Biochemist: The target is a YCII-related domain-containing protein, with this sequence: MKYMLLIWNRPGFVEELSEEERNAIFSDVDVIMKELTESGELVGGEALAHPSQTRTVRPGAGGAEITDGPFVESKEQFAGYLMVDCETPERAAEIAASWPDVARGVGVLEVRAVMEQAGTEM

Our 76-residue minibinder starts as: SNVDVDAIVNSDTYDDLSDFARSIYNAGGKPEDVEDMKEVLRKLKKKDKKKYKYFKTLASFYFIGNEGVAAELAAQ

Predicted structure:
């Protein structure tokens, strides 16, 4: 089953780290990517631009209204995702726990199952 | 560029891909380096789907916050 690992962290935290700490995070990601590729569990992932570049689109009286900045007012913001195809939600949580944001205490991951396209299979 | 794209694409390990992405990150994502990375992605997409997924995903996380490089990678 496919799971999205939704990554939330404080924007710009990487810029506050030492070069050594940044390299350690990149090495953690590298190890995880190799492992998931070799097991066949890696589907993909994307990192997002800084949330200050977000435009929020909302309903309005005269049609859609667009404002600058993220919808959520929080210190942690949505930073990207990893998608995995694994046998159990426990495995997906294990992968999430190994991600540097969680393992190093600088962010959180939400693990959410991807719904099957049942409408096309019925 | 002095980068041997075919050697990177055909390597027996993922280490050459991760070293390549890290070197480009450390150099600041120069346009010429990004062009080499795009060529690696194009060749991997045809030759090795596992390495393609690996490298594209890895590079996306390395270049977080670099909008110019991120846009170039998303097009691949």
């Amino acid at each position: 089953m496919k799971y999205m690992l939704l990554i939330w962290n404080r924007p710009g935290f990487v810029e506050e780290l030492s070069e050594e700490e940044r390299n350690a995070i990149f090495s953690d990601v590298d190890v995880i990517m190799k492992e998931l590729t070799e097991s066949g569990e890696l589907v993909g992932g994307e990192a997002l631009a800084h949330p200050s570049q977000t435009r929020t689109v909302r309903p309005g009286a005269g049609g859609a209204e667009i404002t600058d900045g993220p919808f959520v007012e929080s210190k942690e913001q949505f930073a990207g995702y990893l998608m995995v195809d694994c046998e159990t939600p426990e495995r997906a949580a294990e992968i999430a726990a190994s991600w540097p944001d969680v393992a190093r205490g600088v962010g959180v991951l939400e693990v959410r199952a991807v719904m099957e396209q049942a409408g096309t299979e019925m | 560029s002095n980068v041997d794209v075919d050697a990177i694409v055909n390597s027996d390990t993922y280490d050459d891909l991760s070293d390549f992405a890290r070197s480009i990150y450390n150099a600041g994502g120069k346009p010429e380096d990004v062009e080499d990375m795009k060529e690696v992605l194009r060749k991997l997409k045809k030759k090795d789907k596992k390495k393609y997924k690996y490298f594209k995903t890895l590079a996306s996380f390395y270049f977080i916050g670099n909008e110019g490089v991120a846009a170039e990678l998303a097009a691949q």

Where does it sit?

Structural biologist: Its second and fourth helices lie against a target helix bearing Phe26, Asp30, Met33, Lys34 and Thr37, and against neighboring strands. The structures and every change in binding are computed predictions, not measurements.

Biochemist: What happens to binding if we go with Tyr54Trp?

Structural biologist: Predicted binding is roughly unchanged. Either ring, on the binder's fourth helix, rests against target Met33, Lys34 and Thr37, and tryptophan's hydrogen bond to the Met33 backbone brings no evident benefit. The parent sequence, our best so far and the basis of each comparison, changes only when a design improves on it.

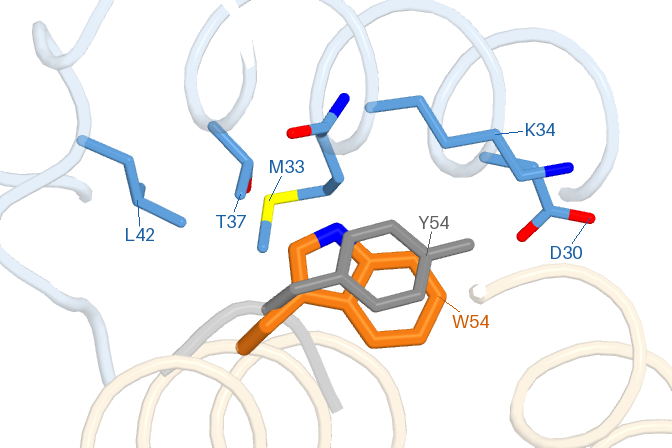
Tyr54Trp near target Met33, Lys34 and Thr37, with the old side chain gray, the new one orange and target residues blue. Dashes in these pictures mark polar contacts in a single prediction; the discussion ignores those that don't recur across predictions.

Biochemist: Suppose Leu58Asn were present. Would this be a poorer binder?

Structural biologist: No, it is predicted to be about as good. This fourth-helix position trades packing against target Val29 and Asp30 for a hydrogen bond to Asp30 and contact with Met33, which may compensate.

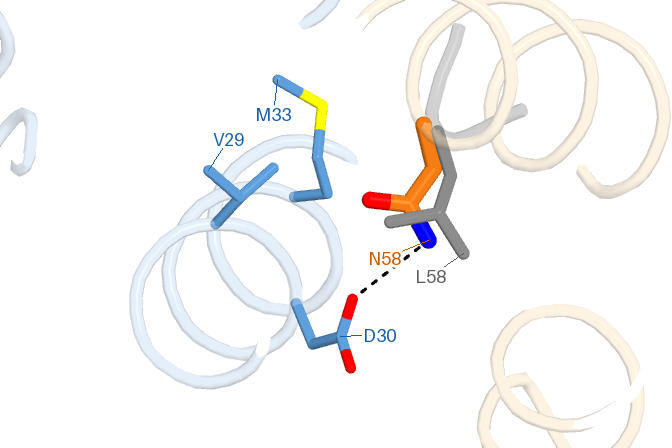
Leu58Asn beside target Val29, Asp30 and Met33.

Biochemist: Does Tyr54Asn hurt binding?

Structural biologist: Yes, it is expected to. Asparagine touches target Leu42 but abandons Met33, Lys34 and Thr37, probably being too small and polar to cover them as the ring does.

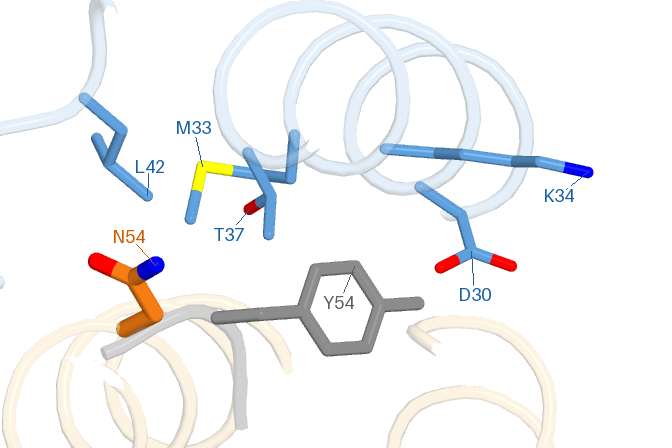
Tyr54Asn with target Met33, Lys34, Thr37 and Leu42.

Biochemist: Does Lys53Met + Tyr54Asp gain affinity?

Structural biologist: No, it reduces predicted affinity. Methionine only grazes target Val43, while aspartate gives up the ring's contacts for target Leu42. That resembles the asparagine design, though the two edits cannot be separated here.

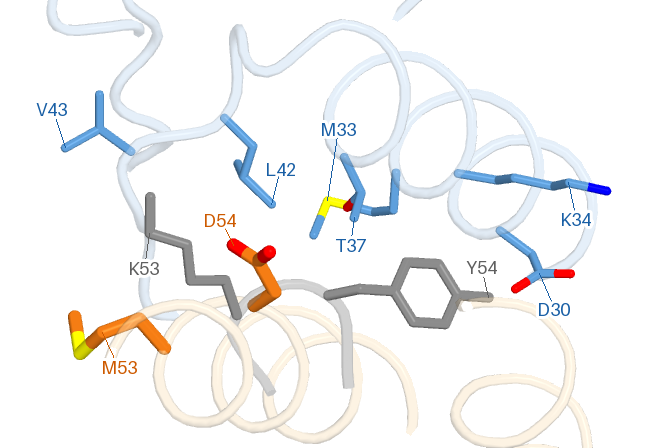
Lys53Met + Tyr54Asp near target Met33, Thr37, Leu42 and Val43.

Biochemist: What happens with Ser18Arg + Glu67Leu?

Structural biologist: Little changes in modelled binding. Arginine, on the second helix, meets target Asp30, and leucine, on the fifth, meets target Ala49. Binder Tyr14 and Tyr54 both lose contact with target Lys34, perhaps offsetting those additions.

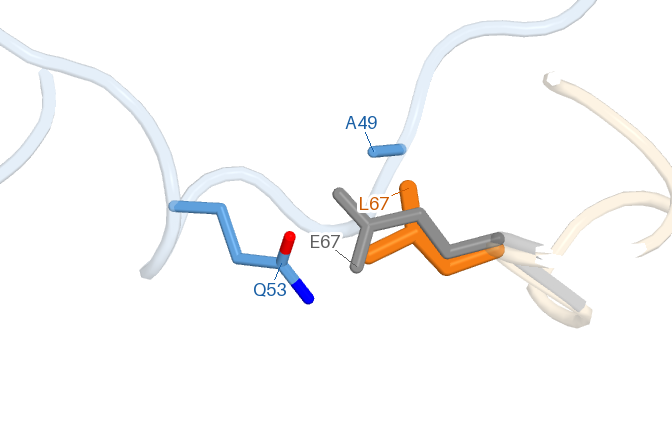
Glu67Leu beside target Ala49 and Gln53.

Biochemist: Would Asp15Ser + Glu67Val make a poorer binder?

Structural biologist: No, a comparable one by prediction. Serine forfeits the second helix's salt bridge to target Lys34, while valine settles against target Ala49 and Gln53. The effects may cancel, or both may be small.

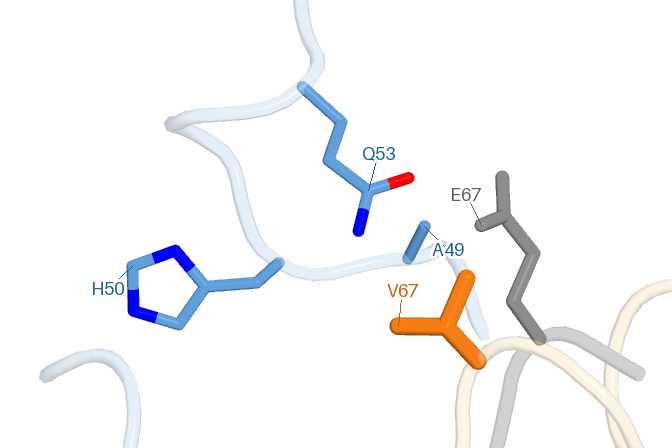
Glu67Val with target Ala49, His50 and Gln53.

Biochemist: Does Tyr14Leu hurt binding?

Structural biologist: No, it is predicted to help, and it enters the parent sequence. Like tyrosine, this second-helix leucine lies against target Lys34 and Thr37, and binder Ser18 gains a hydrogen bond to that lysine. A compact hydrophobic group may fit their nonpolar portions better.

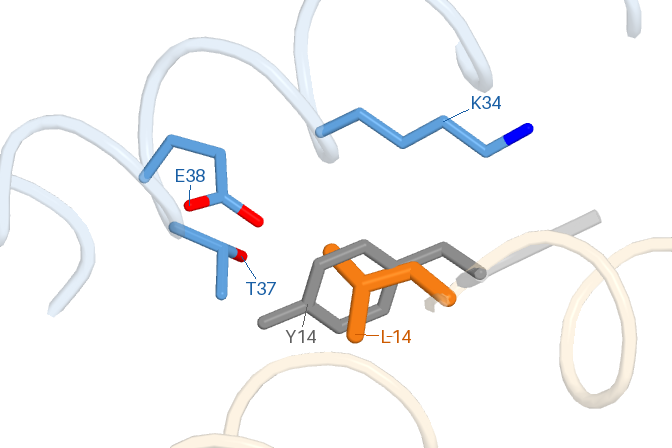
Tyr14Leu near target Lys34, Thr37 and Glu38.

Biochemist: Does Lys50Thr + Phe61Lys raise affinity?

Structural biologist: No, computed affinity falls sharply. Both sit on the fourth helix. Threonine loses a salt bridge to target Glu38. Lysine at 61 reaches target Val29 and pairs with Asp101, but surrenders the ring's packing against target Ile7, Glu46, Ala47 and Trp99. Losing that largely hydrophobic fit is a plausible cause, though it isn't isolated.

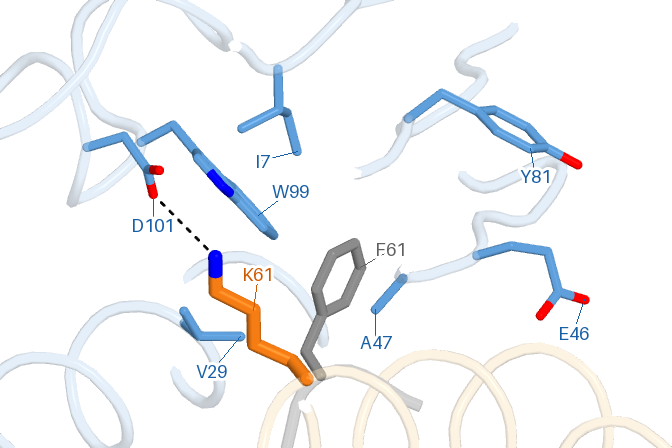
Phe61Lys among target Ile7, Val29, Ala47, Trp99 and Asp101.

Biochemist: What happens if we go with Leu14Gln?

Structural biologist: Predicted binding gets much weaker. Glutamine still touches target Lys34 and Thr37, although binder Ser18 loses its bond to that lysine. The contacts hardly explain so large a drop; partly burying a polar amide may be costly.

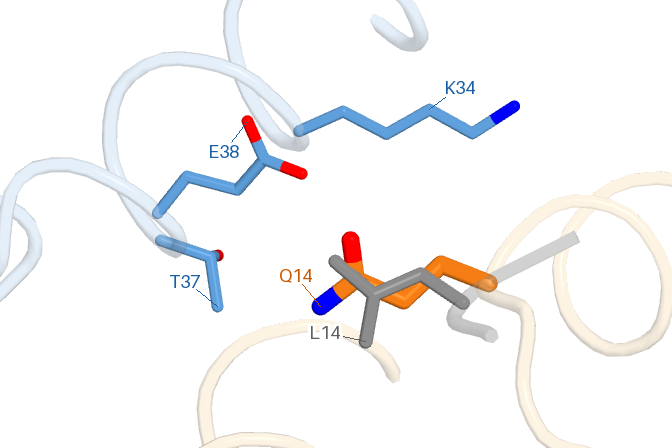
Leu14Gln near target Lys34, Thr37 and Glu38.

Biochemist: Suppose Arg22Val + Lys50His were present. Would the binder be poorer?

Structural biologist: No, about as good in the model. Salt bridges from binder Arg22 to target Asp30 and binder Lys50 to target Glu38 both disappear, suggesting neither is essential.

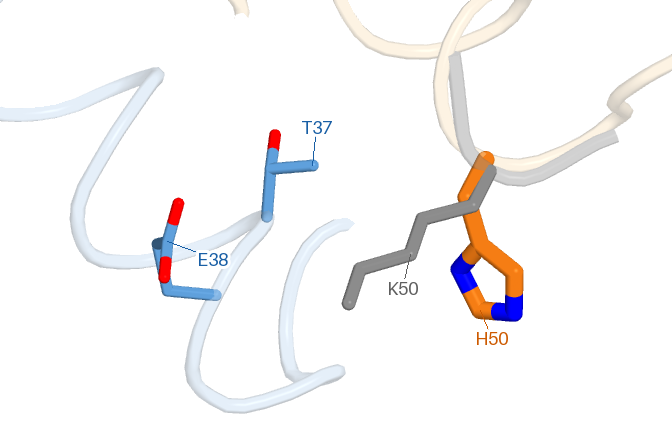
Lys50His beside target Thr37 and Glu38.

Biochemist: Does Arg22Phe hurt the binder?

Structural biologist: No, it improves predicted binding and is carried forward. This second-helix position exchanges its salt bridge with target Asp30 for packing against target Asn23, while binder Tyr62 gains a hydrogen bond to the backbone of target Phe26. A broad ring may cover this surface better than arginine or valine.

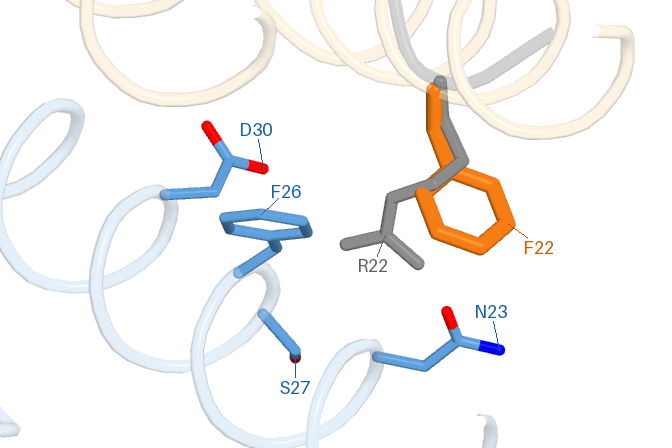
Arg22Phe with target Asn23, Phe26, Ser27 and Asp30.

Biochemist: Is Tyr54Phe a gain-of-affinity edit?

Structural biologist: No, expected affinity is about the same. In the parent sequence, tyrosine now hydrogen-bonds to target Asp30. Phenylalanine loses that bond but still covers target Met33, Lys34 and Thr37, so the ring seems to matter more than the hydroxyl.

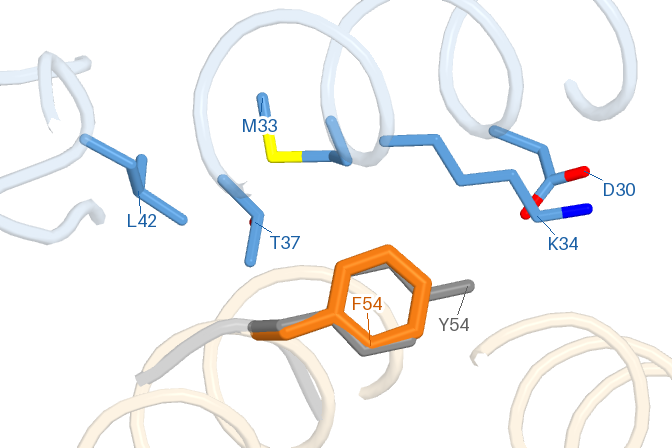
Tyr54Phe near target Asp30, Met33, Lys34 and Thr37.

Biochemist: What does Ile24Val + Lys53Ile do to binding?

Structural biologist: It improves in the prediction, so both edits join the parent sequence. Lysine only brushes target Leu42 and Val43, whereas isoleucine nestles against Leu42, a natural hydrophobic pairing. Binder position 24 has no stable target contact either way, but could contribute indirectly.

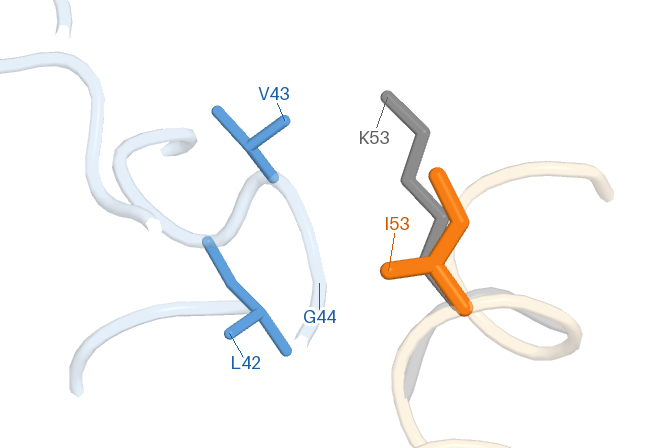
Lys53Ile beside target Leu42, Val43 and Gly44.

Biochemist: Would Phe20Leu leave us with a poorer binder?

Structural biologist: No, it is modelled as about equal. Neither side chain at this second-helix position makes lasting contact with the target.

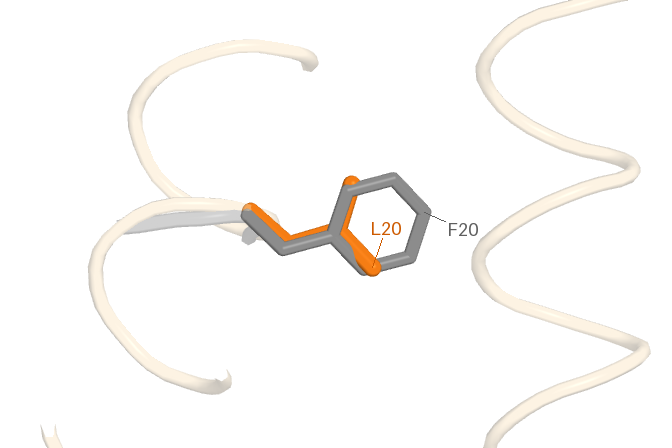
Phe20Leu, with no target residue close enough to be drawn.

Biochemist: Does Tyr54Arg hurt binding?

Structural biologist: Yes, predicted binding suffers badly. Arginine keeps contact with target Met33, Lys34 and Thr37 and even forms a salt bridge with Asp30, so its contacts don't explain the loss. A flexible, charged chain probably substitutes poorly for a ring here.

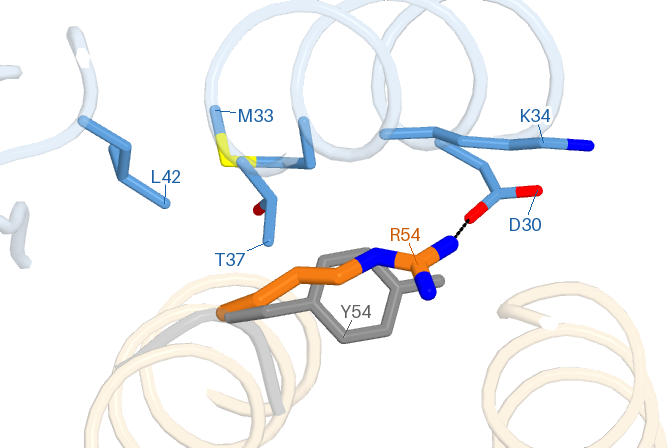
Tyr54Arg with target Asp30, Met33, Lys34 and Thr37.

Biochemist: Does Tyr54Trp + Tyr62Gln increase affinity?

Structural biologist: No, it greatly reduces computed affinity. Tryptophan keeps the ring's packing and adds target Leu42, but loses the bond to Asp30. Glutamine, on the fourth helix, still touches target Phe26 without bonding to its backbone. I suspect the glutamine, since tryptophan alone is tolerated, albeit in an earlier parent sequence.

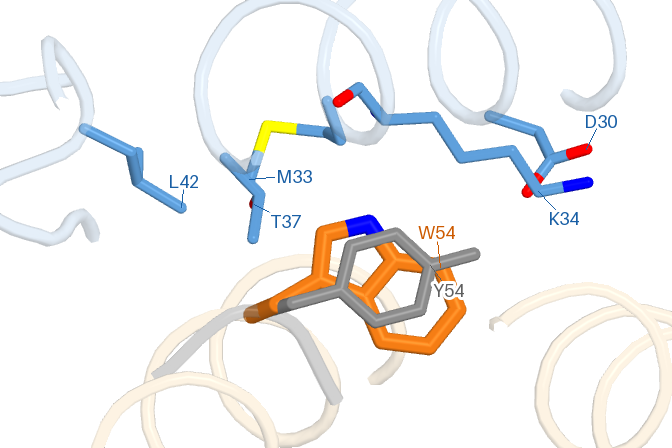
Tyr54Trp near target Asp30, Met33, Lys34, Thr37 and Leu42.

Biochemist: What happens with Tyr25Lys?

Structural biologist: Predicted binding stays roughly level. This second-helix position loses its hydrogen bond to target Arg22 but stays against target Phe26, presumably through lysine's hydrocarbon stretch.

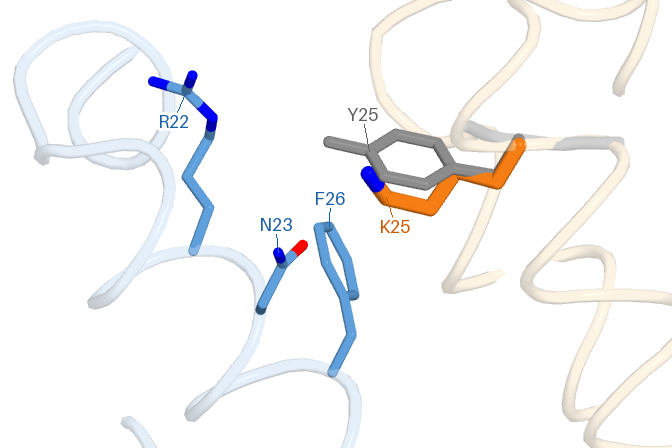
Tyr25Lys beside target Arg22, Asn23 and Phe26.

Biochemist: Suppose Tyr62Met + Ile64Ala were present. Would it be a poorer binder?

Structural biologist: No, a better one by prediction, and both edits are kept. Methionine stays against target Phe26 without the backbone bond, while alanine, in a loop, largely withdraws from target Ala47. Binder Phe22 shifts from target Asn23 onto Phe26, Ser27 and Asp30. That repacking may explain the gain, but neither edit can take sole credit.

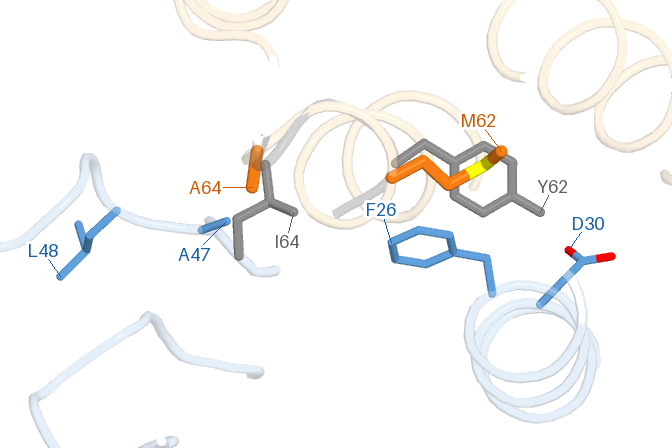
Tyr62Met + Ile64Ala with target Phe26, Asp30, Ala47 and Leu48.

Biochemist: Is Phe61Tyr a gain-of-affinity edit?

Structural biologist: No, modelled affinity is essentially unchanged. Tyrosine retains target Ala47 and Trp99, trading Ile7 and Glu46 for Gly45 and a hydrogen bond to the backbone of target Tyr81. Either ring seems to fit, and phenylalanine stays.

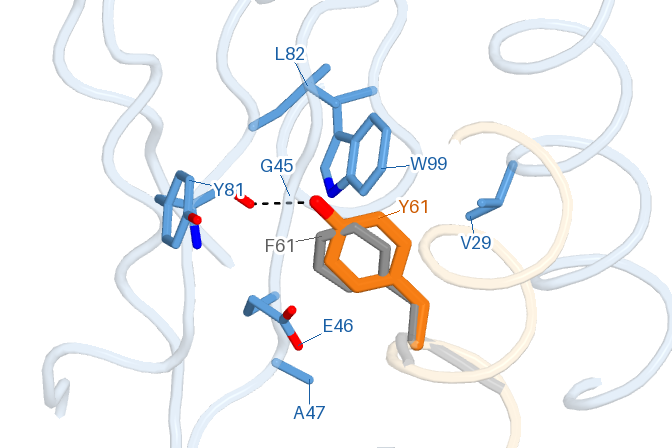
Phe61Tyr among target Gly45, Ala47, Tyr81 and Trp99.

Biochemist: Which design ranks best overall?

Structural biologist: The one with Tyr14Leu + Arg22Phe + Ile24Val + Lys53Ile + Tyr62Met + Ile64Ala, predicted to bind far better than the start: SNVDVDAIVNSDTLDDLSDFAFSVYNAGGKPEDVEDMKEVLRKLKKKDKKKYIYFKTLASFMFAGNEGVAAELAAQ

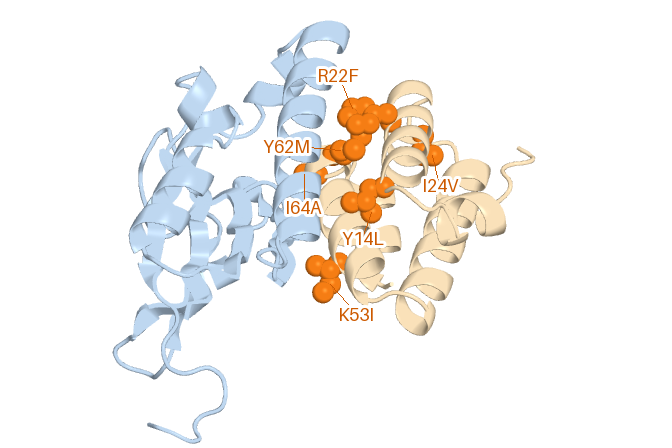
The final complex, with the target pale blue, the binder pale orange and side chains that differ from the start as orange spheres.

Biochemist: So what does this target want from a binder?

Structural biologist: The predictions favor nonpolar coverage of its helix: leucine at binder position 14 against target Lys34 and Thr37, an aromatic ring at 54 over those residues and Met33, and phenylalanine at 22 beside target Phe26. At binder position 61, phenylalanine or tyrosine suits the patch around target Ala47 and Trp99. Less certainly, because the edits come in pairs, they favor isoleucine at 53 against target Leu42 and methionine at 62 against target Phe26.

They argue against glutamine at binder position 14 and small polar or charged residues at 54, and probably against lysine at 61 and glutamine at 62. An added salt bridge or hydrogen bond is no dependable substitute for a well-fitted hydrophobic side chain.